# Mutating a minibinder against a MarR family regulator

The target is a MarR family transcription regulator from Lactobacillaceae, or possibly one domain of it: MTESEIHERFVDTYMHILKYVGDFVSVPTRPYKITFEAYTVMRMIATSEEPLTLVKIAKEQRVSRSAIARQINVLLDLKYIEQTTNTHDRRIKYLSLTPAGHKVEQEITTASEERFHQWVQVYGEKRASDTLRYINDAEQKATELGFSGFSGLHDKRGRHTEYSDPKTKN

The starting design is a helical minibinder of 65 residues: SALLHLFEFRLSLMLFAIQDGKDKQDVLDDARRLYRNFADVARAAGDDKLLKEIEDSYDDFKRRA

The site is mostly helical and draws on two stretches of the target. One runs from Met1 to Val27 and includes His16, Tyr20 and Phe24. The other runs from Arg115 to Tyr134 and includes Trp119, Tyr123 and Thr131. The binder meets them mainly with its first helix.

All structures and binding effects described here come from computation, and none has been measured. Each round mutates the running best and is compared with it.

## 1. S12A + V41W

What happens when S12A in the first helix is combined with V41W in the second?

The design is predicted to bind more weakly, and it is dropped. Binder Ser12 normally hydrogen-bonds to target Trp119 and rests against Tyr123, while binder Val41 only grazes target Arg9. Alanine lacks the hydroxyl and tryptophan adds considerable bulk. Either could be responsible, and the mutant cannot be placed reliably on the target.

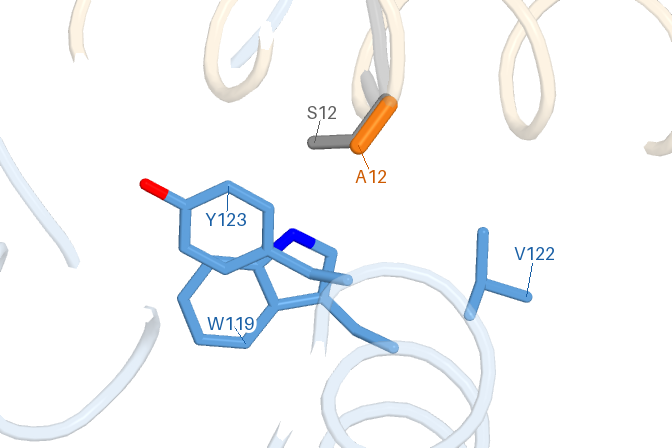
S12A beside target Trp119, Val122 and Tyr123, with the old side chain in gray, the new one in orange and target residues in blue. The close-ups each come from a single predicted structure, whose polar contacts are dashed; the description keeps to bonds found in a majority of the models.

## 2. H5Q

How does the binder respond to H5Q, near the start of its first helix?

Predicted binding is about the same, so the starting design stays. Binder His5 hydrogen-bonds to target Tyr123 and Thr131 and lies against Arg127, Asp130 and Tyr134. Glutamine keeps none of this and hydrogen-bonds to Asp130 instead. The contacts do not explain why that exchange costs so little.

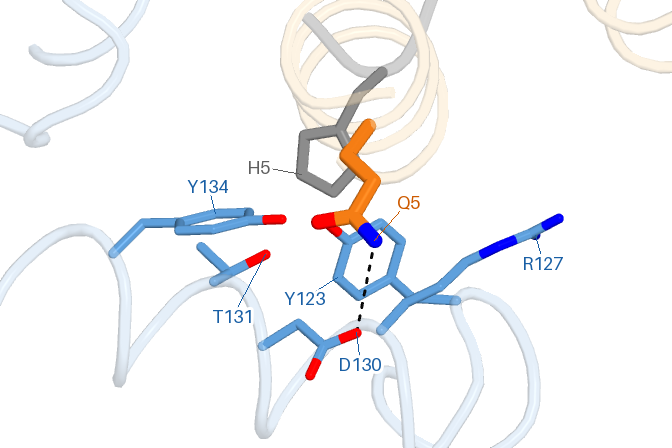
H5Q with target Tyr123, Arg127, Asp130, Thr131 and Tyr134.

## 3. H5W + D20I

What follows from H5W + D20I, at opposite ends of the first helix?

The predicted effect is negative, and the pair is discarded. Tryptophan may be too large for the space histidine fills beside target Tyr123 and Thr131. Binder Asp20 touches target Val27 and forms a salt bridge with Arg115, which isoleucine cannot do. No dependable complex emerges, so both explanations remain inferences.

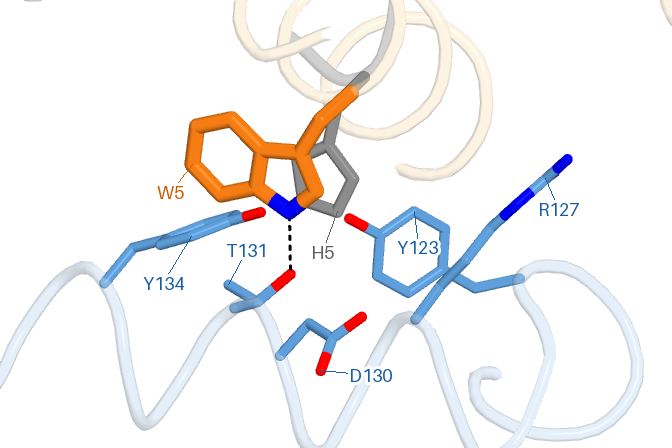
H5W with target Tyr123, Arg127, Asp130, Thr131 and Tyr134.

## 4. F16L + N37T

How does F16L in the first helix fare alongside N37T in the second?

This variant is expected to be a weaker binder and is not kept. Binder Phe16 nestles among target Phe24, Gln118, Trp119 and Val122, whereas binder Asn37 just brushes target Arg9. Leucine might fill that aromatic pocket less well, but the mutant's placement is uncertain and neither mutation is tested alone.

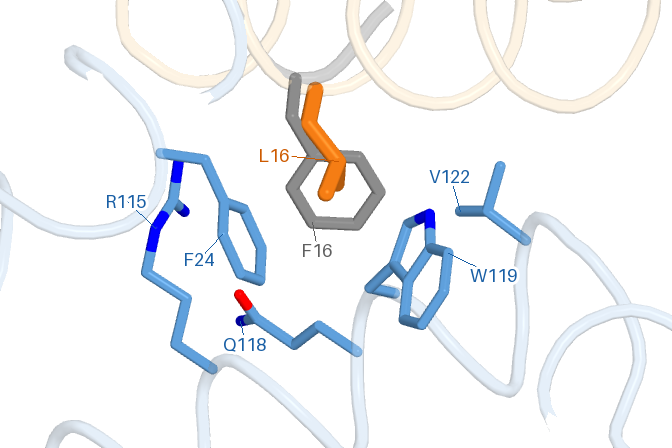
F16L with target Phe24, Arg115, Gln118, Trp119 and Val122.

## 5. L3V

What does shortening a side chain with L3V do?

Predicted binding hardly moves, and the running best stands. Binder Leu3 only skims target Arg9, and valine makes no lasting contact, so there is probably little to lose. Binder Ala2 comes to rest against target Tyr134 with no evident benefit.

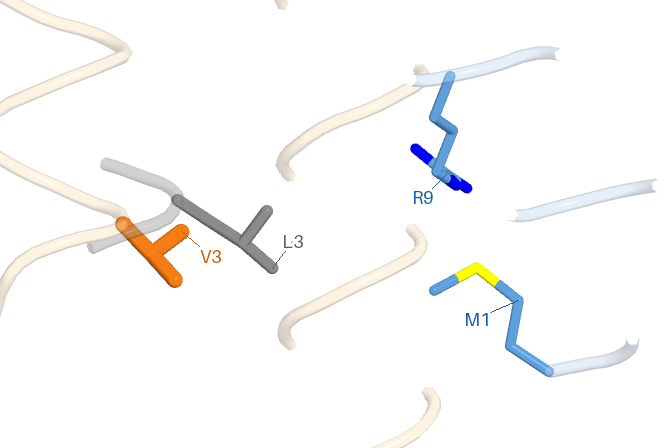
L3V with target Met1 and Arg9.

## 6. F16Y

What is the effect of adding a hydroxyl through F16Y?

The binder is predicted to bind more weakly, so phenylalanine stays. No trustworthy model of the complex shows where tyrosine goes. The pocket formed by target Phe24, Gln118, Trp119 and Val122 may lack room for the hydroxyl, or a partner for it. Together with round 4, this suggests a close fit to phenylalanine.

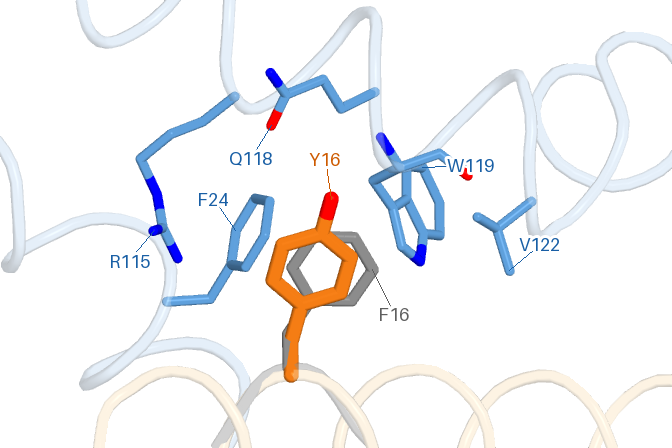
F16Y with target Phe24, Arg115, Gln118, Trp119 and Val122.

## 7. L3V + L15V

What if two leucines in the first helix shrink together, as L3V + L15V?

The predicted effect is neutral, and neither is adopted. Binder Leu3 and Leu15 have only glancing contact with target Arg9 and Val122, respectively, and neither valine stays in touch with the target. Both positions appear peripheral.

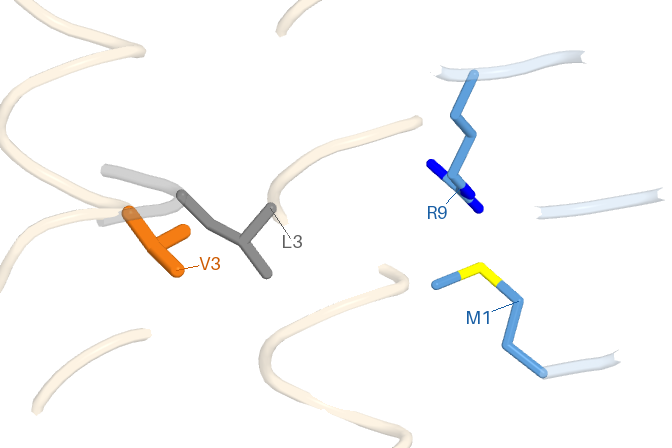
L3V with target Met1 and Arg9.

## 8. H5N

How does asparagine do in place of histidine, as H5N?

The design is predicted to bind more tightly and becomes the running best. Binder Asn5 keeps the hydrogen bonds to target Tyr123 and Thr131. It also bonds to Tyr123 through its own backbone and to the backbone of Arg127, while lying against Thr131 and Tyr134. Binder Ala2 meets Tyr134 too. The short amide, both a donor and an acceptor, seems to reach these partners better than the longer glutamine.

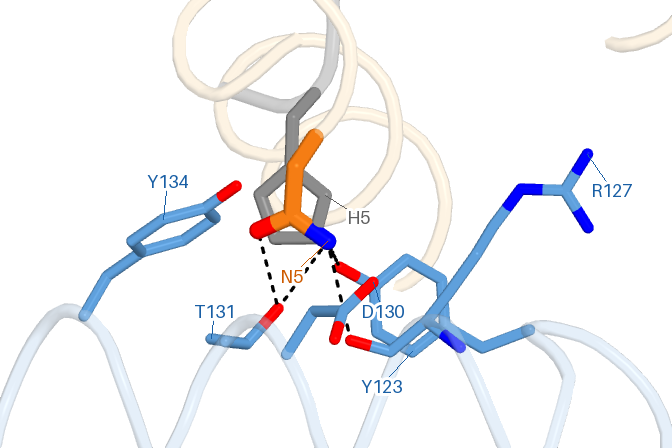
H5N with target Tyr123, Arg127, Asp130, Thr131 and Tyr134.

## 9. L6Y

What comes of L6Y, one position along the helix?

A weaker binder is expected, and leucine is retained. Either side chain at binder position 6 touches target Thr13, but the neighbors suffer with tyrosine. Binder Asn5 loses its packing against target Thr131, Glu8 its packing against Arg127, and Arg10 its hydrogen bond to Thr13. The larger ring may nudge the helix out of position.

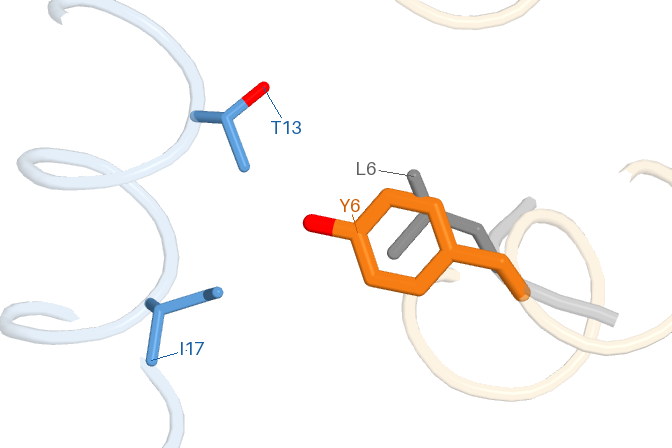
L6Y with target Thr13 and Ile17.

## 10. R10I + V27I

How does the design fare with an isoleucine in each of the first two helices, R10I + V27I?

It is predicted to bind much more tightly, and both mutations are carried forward. Binder Arg10 had a salt bridge with target Asp12 and hydrogen bonds to Thr13 and His16. Ile10 gives these up and leans on target Ile17. Binder Ile27, like the valine before it, only grazes target Tyr20.

Elsewhere, binder Leu6, Leu34 and Asn37 gain contact with target Ile17, His16 and Arg9, respectively. Binder Met14 leaves target His16, and Asp30 loses its salt bridge with Lys19. A nonpolar side chain may let the helices settle closer while sparing the cost of burying a charge, though neither mutation can be credited alone.

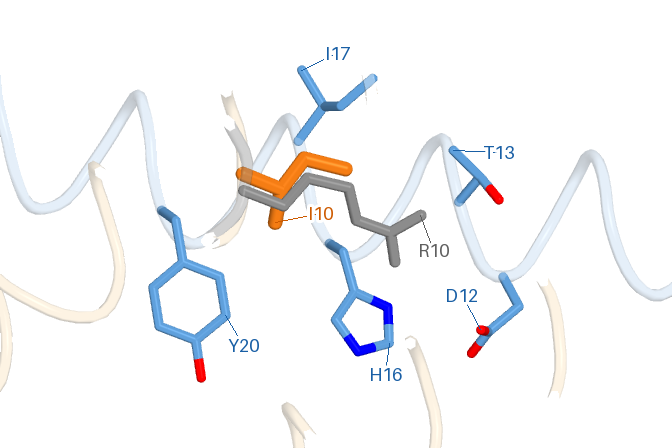
R10I with target Asp12, Thr13, His16, Ile17 and Tyr20.

## 11. N5A

What does replacing the amide with a methyl group, N5A, do?

The predicted effect is negative, so asparagine remains. Binder Ala5 still touches target Tyr134, but the hydrogen bonds to Tyr123, Arg127 and Thr131 vanish, as does binder Glu8's packing against Arg127. Binder Ile27 and Asp30 gain contacts around target His16, Lys19 and Tyr20, which apparently fail to compensate.

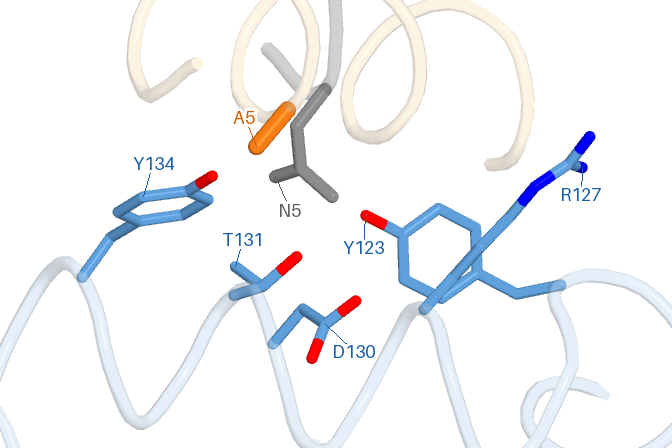
N5A with target Tyr123, Arg127, Asp130, Thr131 and Tyr134.

## 12. A2P + A44K

What results from A2P near the N-terminus together with A44K in the second helix?

Predicted binding is essentially unchanged, and the pair is set aside. Binder Pro2 touches target Tyr134 as alanine did. Binder Lys44 keeps contact with target Met1 and adds a salt bridge to Glu5, but brings its positive charge close to Arg9. Attraction and repulsion may cancel. A new hydrogen bond from binder Asn37 to target Arg9 does not tip the balance.

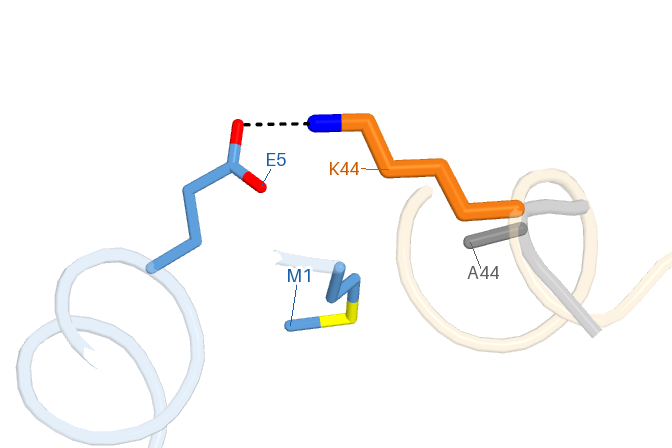
A44K with target Met1 and Glu5.

## 13. I18V + Q25K

What about I18V in the first helix and Q25K in the second?

Neither a stronger nor a weaker binder is expected, and the running best holds. Neither position touches the target consistently, before or after. Binder Ile27 and Asp30 gain the same contacts as in round 11, while Leu6 slips off target Ile17, to no net effect.

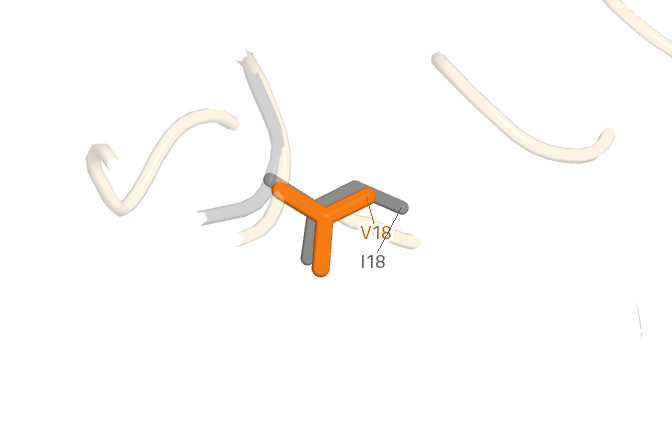
I18V, with no target residue near enough to be drawn.

## 14. F9H

What happens when F9H swaps one ring for another in the first helix?

The design is predicted to bind far more weakly and is rejected. Binder Phe9 sits among target Val21, Trp119, Tyr123 and Thr131. Histidine loses Val21 but keeps the rest, and binder Asn5 loses touch with target Asp130. A smaller, polar ring probably suits this largely nonpolar pocket poorly. The contacts that binder Ile27 and Asp30 again pick up do not rescue it.

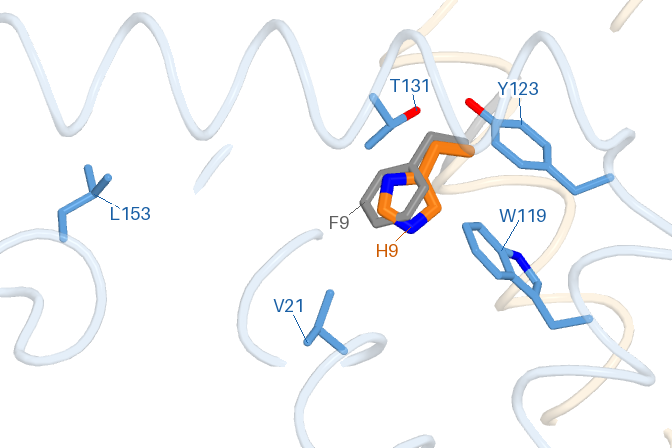
F9H with target Val21, Trp119, Tyr123, Thr131 and Leu153.

## 15. N5E

How does an acidic side chain, introduced by N5E, compare?

A much weaker binder is expected, and Asn5 stays. Binder Glu5 makes none of asparagine's hydrogen bonds and puts a negative charge near target Asp130. The similarly sized but neutral glutamine matched histidine in round 2, which points to repulsion as a likely cause.

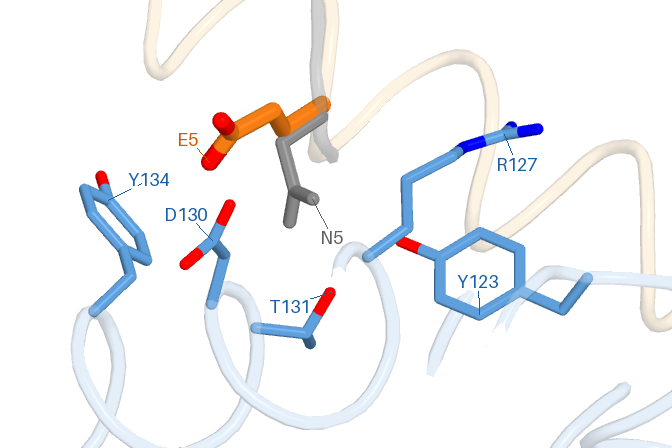
N5E with target Tyr123, Arg127, Asp130, Thr131 and Tyr134.

## 16. A2P + Q19F

What does A2P do when paired with Q19F, late in the first helix?

The predicted effect is positive, and this becomes the running best. Binder Pro2 keeps alanine's contact with target Tyr134, and position 19 has no persistent target contact with either side chain. Binder Asn5 gains a hydrogen bond to the backbone of target Thr131, while Leu6 leaves Ile17. Proline can favor the start of a helix, but A2P was also in the neutral pair of round 12. The contacts leave the source of the gain unclear.

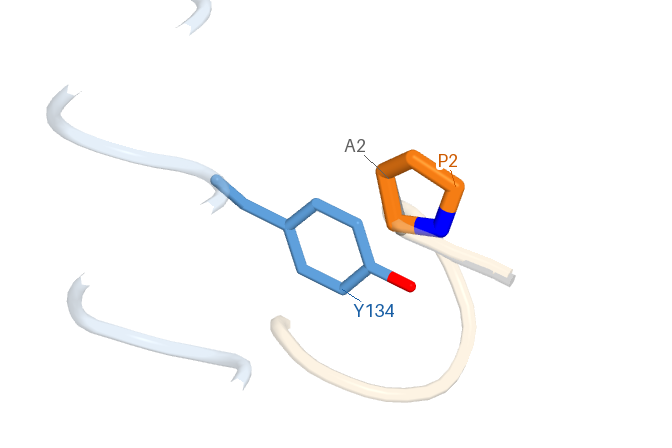
A2P with target Tyr134.

## 17. A44K + D47E

How does A44K fare with D47E, in the loop after the second helix?

The prediction is level with the running best, so neither is kept. Binder Lys44 again touches target Met1, pairs with Glu5 and sits near the like charge of Arg9, to which binder Asn37 again hydrogen-bonds. Binder position 47 stays clear of the target with either acid.

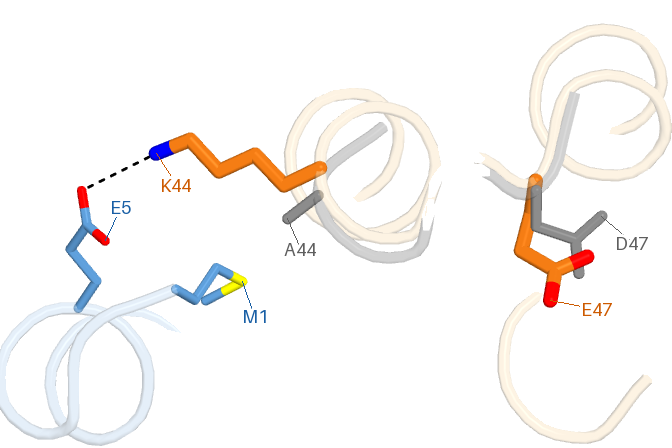
A44K + D47E with target Met1 and Glu5.

## 18. D26E

What does lengthening an acid in the second helix with D26E do?

The predicted effect is negligible, and aspartate stays. Neither side chain engages the target steadily. Binder Asn5 loses its bond to the backbone of target Thr131 without apparent cost, which casts doubt on that bond as the explanation for round 16.

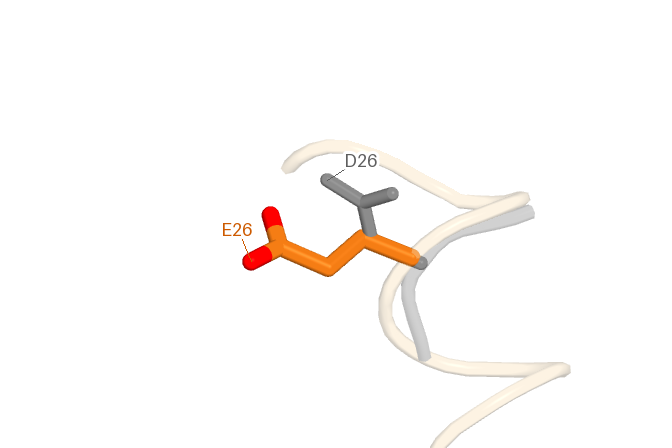
D26E, with no target residue near enough to be drawn.

## 19. R33L

What follows when R33L removes a charge from the second helix?

The variant is expected to bind about as well as before and is not adopted. Neither arginine nor leucine holds a contact with the target. Binder Ile10 and Asp30 gain contact with target His16, including a hydrogen bond from Asp30, but these bring no predicted advantage.

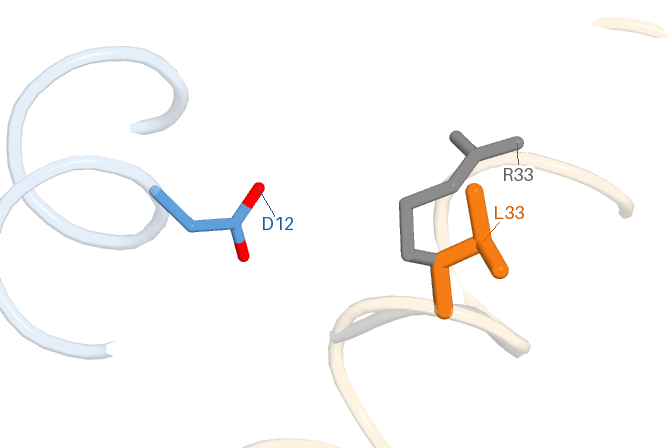
R33L with target Asp12.

## The resulting design and what the target favors

The overall best comes from round 16 and carries A2P + H5N + R10I + Q19F + V27I: SPLLNLFEFILSLMLFAIFDGKDKQDILDDARRLYRNFADVARAAGDDKLLKEIEDSYDDFKRRA

It is predicted to bind much more tightly than the starting design, and its interface is modelled with confidence.

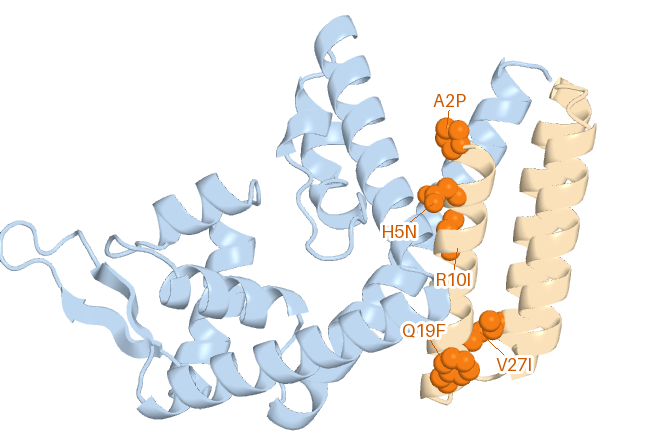
The final complex, with the target in pale blue, the binder in pale orange and side chains that differ from the start as orange spheres.

The predictions favor a first helix with a nonpolar core. Binder Phe9 fits against target Val21, Trp119, Tyr123 and Thr131, and Phe16 against Phe24, Gln118, Trp119 and Val122. Binder Leu13, Met14 and Ala17, which were never varied, cover target Tyr20. Isoleucine at binder position 10, facing target Ile17, is favored together with Ile27.

At binder position 5, the predictions favor a short, neutral amide that hydrogen-bonds to target Tyr123, Thr131 and the Arg127 backbone. Binder Ser12 bonds to target Trp119, and binder Glu8, Asp20, Lys22 and Asp40 pair with target Arg127, Arg115, Asp23 and Arg9, respectively, though their individual value is untested. Pro2 and Phe19 help as a pair, for uncertain reasons.

The predictions argue against an acid or alanine at binder position 5, tyrosine at 6 or 16, and histidine at 9. The conservative changes at 3, 15, 18, 26 and 47, and the charge changes at 25, 33 and 44, make little predicted difference. Well-fitted nonpolar side chains and precisely placed hydrogen bonds appear to matter more to this target than an extra salt bridge at the edge.